Designing a minibinder against Flavobacteriales dihydroorotase

The target was dihydroorotase from Flavobacteriales.

Target sequence: MKNIFYVLLLLGFSMTISAQDQPKVGDELVIEKTSAQRYTYIKFPKLNILSKRGKVANYKSVYKNSVVIDEIVTKENEPTYVILKKKDGTKFFGYLAKVKANYAEAIHAGELSKVQS

Starting binder: LEELFAKIKQMDKYELIDIAYAIEDYLEENYGFGSPDPSLYDSLSDEEKALLDKITDLMADFYEYVFNKQDDKKAQELLEQIVETLVELENQ

Predicted starting complex, target first:
Amino acid sequence: MKNIFYVLLLLGFSMTISAQDQPKVGDELVIEKTSAQRYTYIKFPKLNILSKRGKVANYKSVYKNSVVIDEIVTKENEPTYVILKKKDGTKFFGYLAKVKANYAEAIHAGELSKVQS
Amino acid sequence: LEELFAKIKQMDKYELIDIAYAIEDYLEENYGFGSPDPSLYDSLSDEEKALLDKITDLMADFYEYVFNKQDDKKAQELLEQIVETLVELENQ
Repeated sequence: MKNIFYVLLLLGFSMTISAQDQPKVGDELVIEKTSAQRYTYIKFPKLNILSKRGKVANYKSVYKNSVVIDEIVTKENEPTYVILKKKDGTKFFGYLAKVKANYAEAIHAGELSKVQS
Repeated sequence: LEELFAKIKQMDKYELIDIAYAIEDYLEENYGFGSPDPSLYDSLSDEEKALLDKITDLMADFYEYVFNKQDDKKAQELLEQIVETLVELENQ
């Protein structure tokens, strides 16, 4: 019984210590082209709102844009989210300086990709 | 409603985005807000369309205060006005 306990602790402990997937402030990401009508995990406002301020009819202006992590928020029992800004300092859609994204989900869905350095 | 406003007053600007998103999704499903298919929106009365246009303007300002101006108090006030306008829309 003691040996099973240590094996379970090691497995659980190893599964909880993956620092390679943690976002860091300043990390560079790329917004990928999407085949969907909208992004799901990058929380852009709906297009009617964007067109009121941003003179846009679609999301194409963000395709392949480089972004950096400005803030990271982790709350108990919630997915980690990040606040992104464009690397070049311009506004998304000519309107928003930043955007919120669900970090792991956006990467897994292919909406964001990591820039390897 | 009073419970929601009390929660809004305790939330930071980034938490308020989740409420705004839920309102946008609700309005799209029920009133065609932001939908690429105009059929539901086109079926609305002039009064309903005017209230939706007011919500669109308030939402645009809300996101600007959240992300550009980083003003929690103004973002809270704008979201409360959005909810009040939503209640007015639902009473049509």

All structures and outcomes here were predicted by computer, and none has been tested experimentally.

The first design made the substitution A60K in helix 4 of the starting binder, where alanine lay against the target's R53 and made a backbone hydrogen bond to its Y95. The variant showed a loss of predicted affinity. Lysine kept the hydrogen bond but left R53, perhaps repelled by its positive charge. The starting binder remained the template, the best design so far and the base for new substitutions.

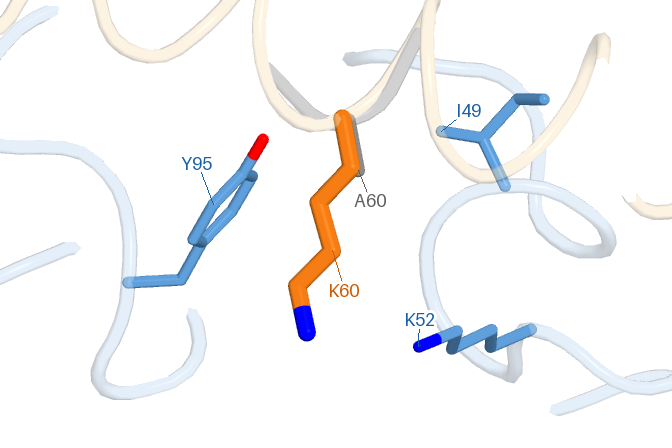
A60K near target I49, K52 and Y95, with the old binder overlaid on the new pose, the old side chain gray, the new one orange and target residues blue. Throughout, dashed lines are the polar contacts of just the one model drawn; some don't hold up in repeat predictions, and the text doesn't count them.

Q70D changed a loop glutamine that grazed target K98. Introducing it brought no real shift in predicted binding. Aspartate found no lasting partner, suggesting that this position contributed little.

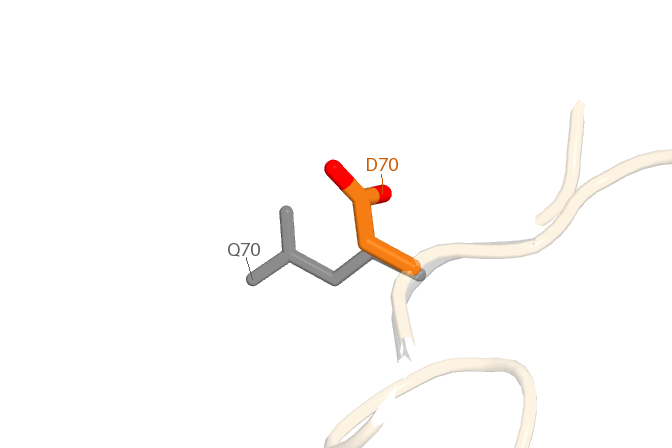
Q70D in overlay, with no target residue close enough to draw.

Y14R/D18E/F67P changed both helices facing the target. Y14 had touched target E71, Y81, I83 and K100, D18 had formed a salt bridge with K100, and F67 had rested on L96, K98, V99 and K100. Relative to the template, the trio was predicted to strongly disfavor complex formation. R14 paired with target E71 and E18 kept its bridge, but P67 hardly reached the target. Losing aromatic packing probably hurt, and proline may also have strained helix 4.

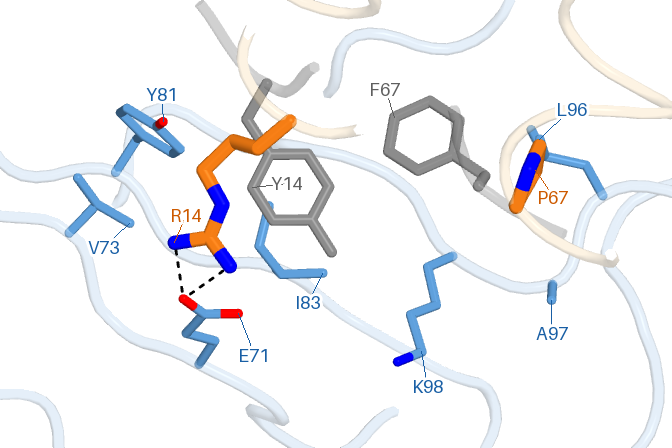
Y14R and F67P with target E71, V73, Y81, I83 and L96 to K98.

Y14W alone replaced the helix 2 tyrosine that hydrogen-bonded to target E71 and lay against Y81 and I83. This variant was about level in predicted affinity, so the template stayed. Tryptophan lost E71 and Y81 but held I83, hinting that another aromatic ring could serve without the bond to E71.

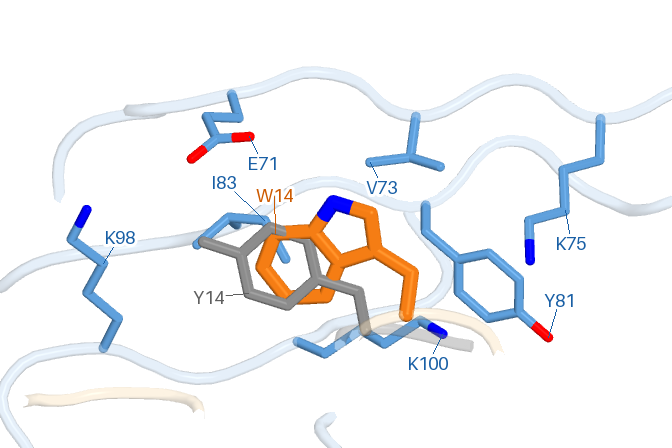
Y14W among target residues including E71, Y81, I83 and K100.

Y14R/Y63I/F67Q replaced the rings at 14 and 67 along with Y63, which sat on target P45 and I49. Introducing them gave a steep decline in predicted binding. R14 bridged to target E71 but lost I83, I63 kept only P45, and Q67 only L96 and K98. A new salt bridge apparently could not make up for so much lost packing.

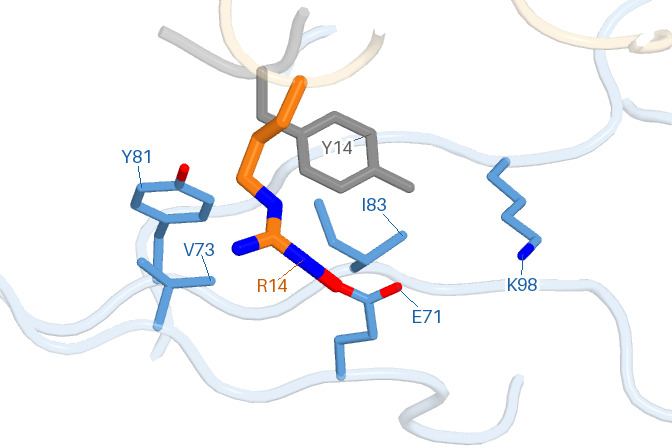
Y14R with target E71, V73, Y81, I83 and K98.

D12F/F33R/F67D altered F67 and two loop residues: D12, which brushed target K75 and Y81, and F33, which covered target N48 and I49. Compared with the template, the set disfavored the modelled complex. F12 and R33 made only glancing contacts, and D67 lost target V99 and K100. Charged side chains were probably poor stand-ins for the phenylalanines.

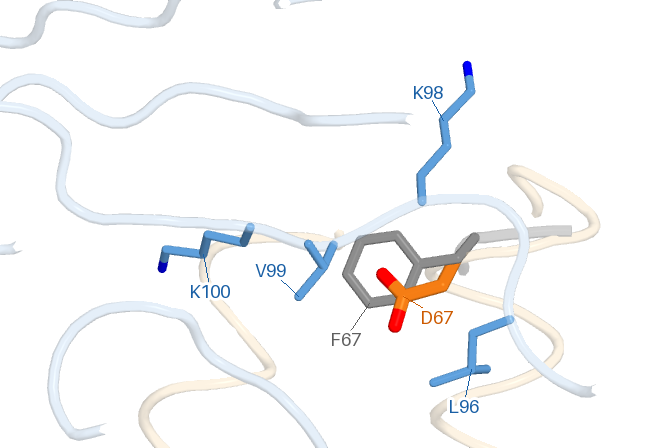
F67D with target L96, K98, V99 and K100.

In I17E/Q70D/E84I, the old I17 had leaned on target K100, Q70 had skimmed target K98, and E84 had no regular partner. The result was near parity in predicted affinity, and the set was not kept. E17 formed a salt bridge with K100, possibly offsetting the lost packing, while the other two made no stable contact.

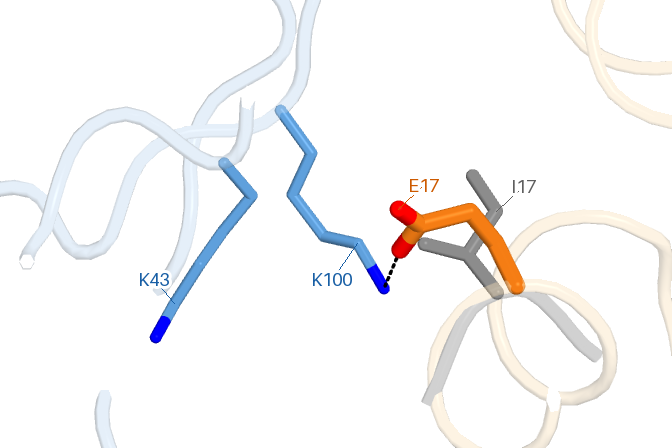
I17E in overlay, with target K43 and K100.

T56A shortened a helix 4 residue lying against target I49 and K52. Introducing it improved predicted binding, and this design became the template. Alanine touched only K52, while binder K13 gained a salt bridge to target E71 and binder P36 reached target Q37. The smaller side chain may have let the binder settle more comfortably.

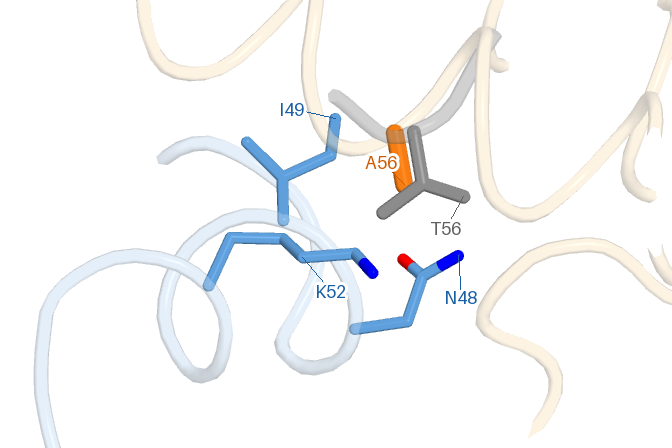
T56A with target N48, I49 and K52.

D12L/D18W/E64D changed three acidic residues. D18 had paired with target K100, whereas D12 only grazed target K75, and E64 target R53 and Y95. Against the new template, the combination was computed to heavily disfavor binding. W18 lost the salt bridge, and none of the new residues made firm contact. That missing charge pair was a plausible cause, though it was not tested alone.

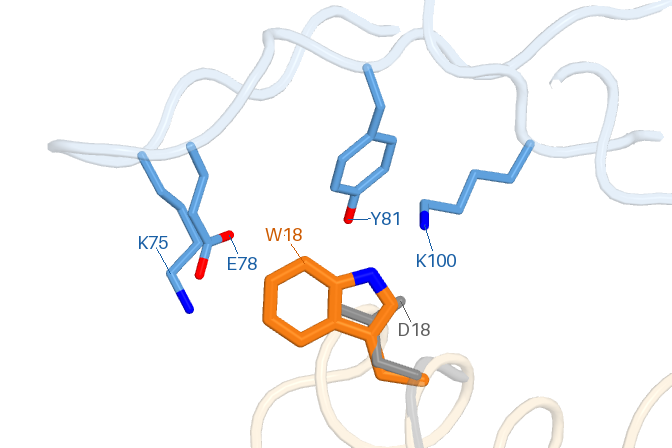
D18W with target K75, E78, Y81 and K100.

E24Q neutralized a helix 2 glutamate that touched target K46 and I49 and hydrogen-bonded to the K46 backbone. The variant lost predicted affinity. Glutamine preserved the packing but not the bond, suggesting that a carboxylate was the better acceptor in this positively charged region.

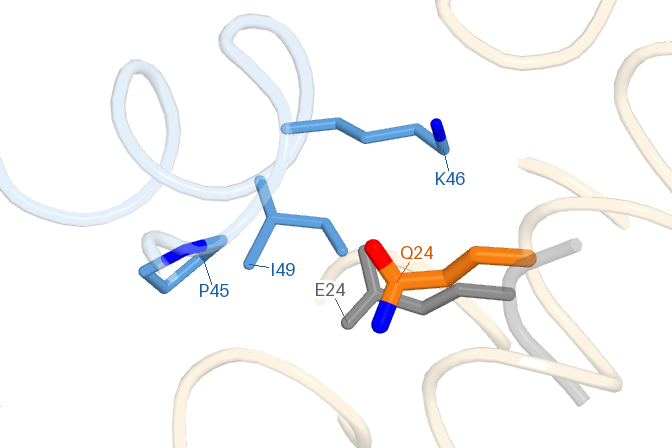
E24Q with target P45, K46 and I49.

Next came E28Y/D61Y/N68S. E28 had formed salt bridges with target R38 and K46, D61 had one with target R53, and N68 had hydrogen-bonded to the target backbone at Y95 and A97. With these introduced, predicted binding declined. Serine kept the hydrogen bonds, while the tyrosines merely rested against K46 and R53, so the lost charge pairs were the likelier cost.

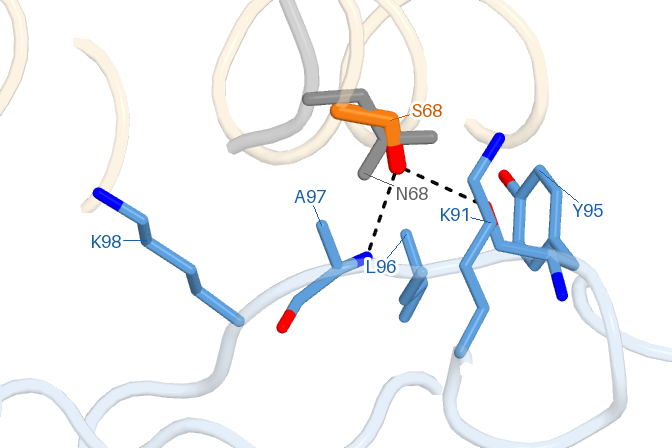
N68S with target K91 and Y95 to K98.

S43D/E64G/V83I changed two residues away from the interface, plus E64 at the fringe of target R53 and Y95. Relative to the template, it was predicted to disfavor association. G64 made a backbone hydrogen bond to Y95, and the other two stayed out of contact. The contacts offered no clear explanation, although glycine tends to destabilize helices.

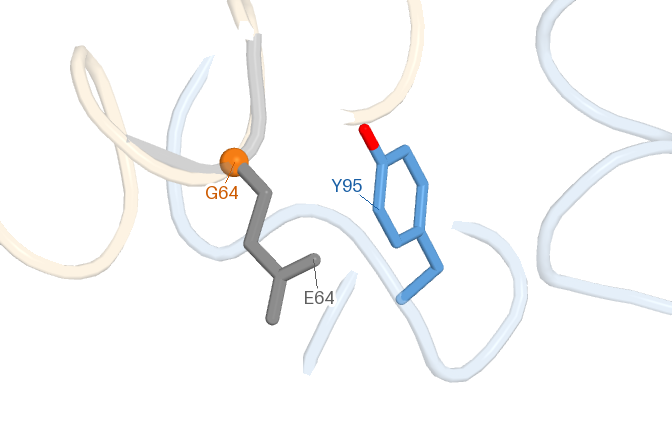
E64G in overlay, with target Y95.

K13R/Y21E/E64H revisited that fringe position together with K13, the partner of target E71, and Y21, which lay on target K43 and K100 and bonded to the K43 backbone. The variant gained predicted affinity and became the template. E21 gave up the hydrogen bond but still touched both lysines and added a salt bridge to K100. R13 and H64 made only faint contacts. An acid between two lysines was an appealing explanation, but its share could not be separated from the others.

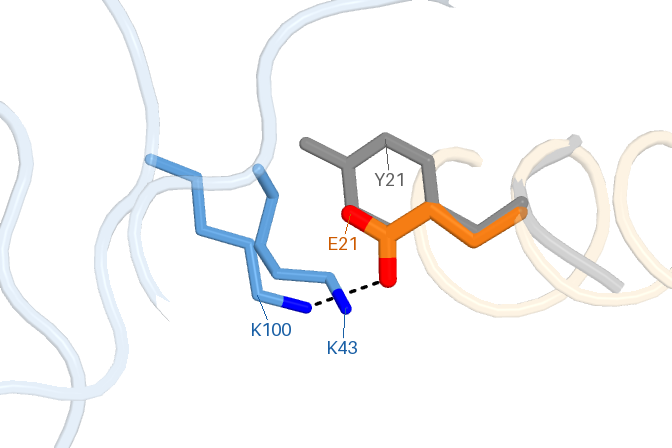
Y21E with target K43 and K100.

E28W/M59L/N68Y replaced the acid bridging target R38 and K46, a methionine on target I49, and the asparagine bonded to target Y95 and A97. Introducing them produced a sharp drop in predicted binding. L59 still touched I49, but W28 offered packing without salt bridges, and Y68 abandoned the backbone bonds for contact with target K91. Bulk seemed a poor exchange for specific polar interactions.

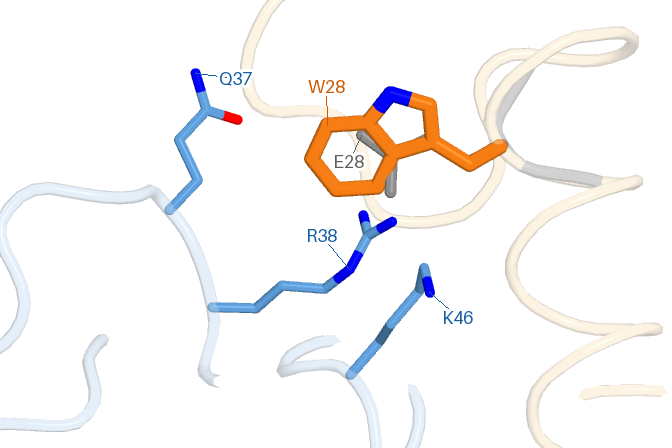
E28W in overlay, with target Q37, R38 and K46.

K9R/L16V/F62L changed residues in helices 1, 2 and 4, none in steady contact with the target. Compared with the template, the set favored the modelled complex and was carried forward. The new residues also stayed off the target, while binder F67 traded target L96 for K100. Direct contacts did not explain the gain, which may have come from repacking within the binder.

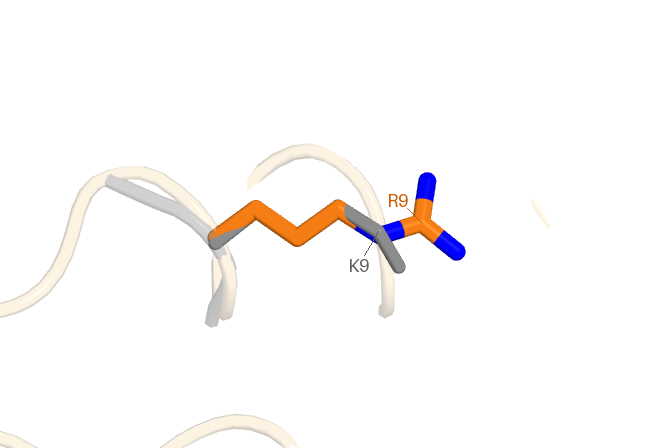
K9R, with no target residue near enough to show.

In P36T/A56I/H64V, the old P36 had rested on target Q37 and A56 on target K52, while H64 had brushed target Y95 and L96. This variant showed a loss in predicted affinity. T36 let go of Q37, although I56 touched target N48, I49 and K52, and V64 lay against Y95. Crowding at 56 or a looser loop may have outweighed the added contacts.

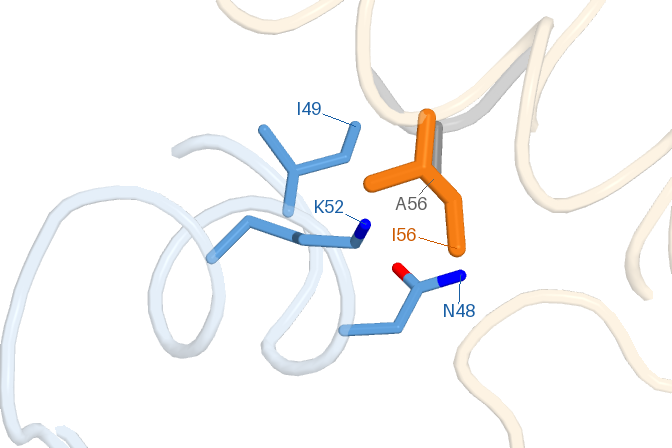
A56I with target N48, I49 and K52.

D12S/A56T/H64E changed the aspartate grazing target K75 and restored the starting residues at 56, beside target K52, and 64, near target Y95. Introducing them weakened predicted binding. S12 had no lasting contact and E64 stayed peripheral, while T56 touched target N48, I49 and K52 and hydrogen-bonded to N48. The result fitted a preference for a small residue at 56, though the other substitutions may have contributed.

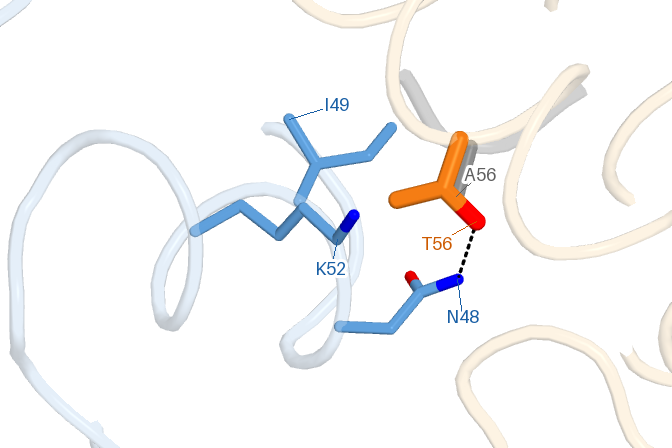
A56T with target N48, I49 and K52.

The best design overall carried K9R/K13R/L16V/Y21E/T56A/F62L/E64H. Its predicted binding was far better than that of the starting binder, and its interface was modelled with confidence.

Final binder: LEELFAKIRQMDRYEVIDIAEAIEDYLEENYGFGSPDPSLYDSLSDEEKALLDKIADLMADLYHYVFNKQDDKKAQELLEQIVETLVELENQ

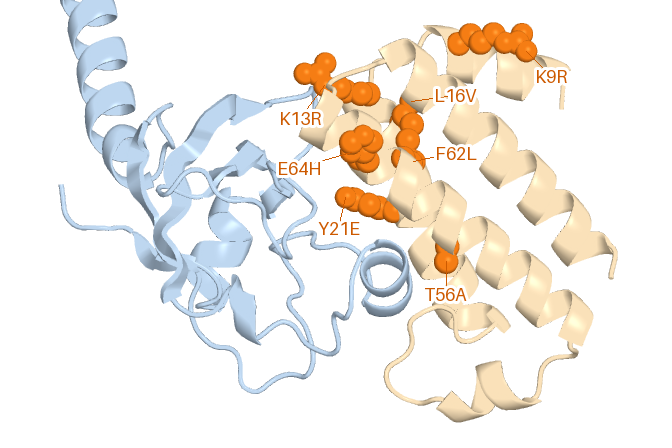
The final complex, with the target pale blue, the binder pale orange and side chains that differ from the start as orange spheres.

The predictions favored a binder that met this target's lysines and arginines with acids. On helix 2, D18 and E21 paired with target K100, D25 with target K46, and E28 with target R38 and K46. Glutamate also did better than glutamine at 24. On helix 4, D53 paired with target K52, and D57 and D61 with target R53.

Alongside those charges, the favored designs kept an aromatic residue at 14 against target I83, F33, M59 and Y63 around target I49, and F67 along target K98 to K100. They had alanine at 56 and 60, and a compact polar residue at 68 to hydrogen-bond with the target backbone at Y95 and A97.

The predictions argued against larger residues at 56 and lysine at 60. They also argued against stripping out the aromatic rings at 14, 33, 63 and 67, or putting bulky rings at 18, 28, 61 and 68, although that evidence came from combined substitutions.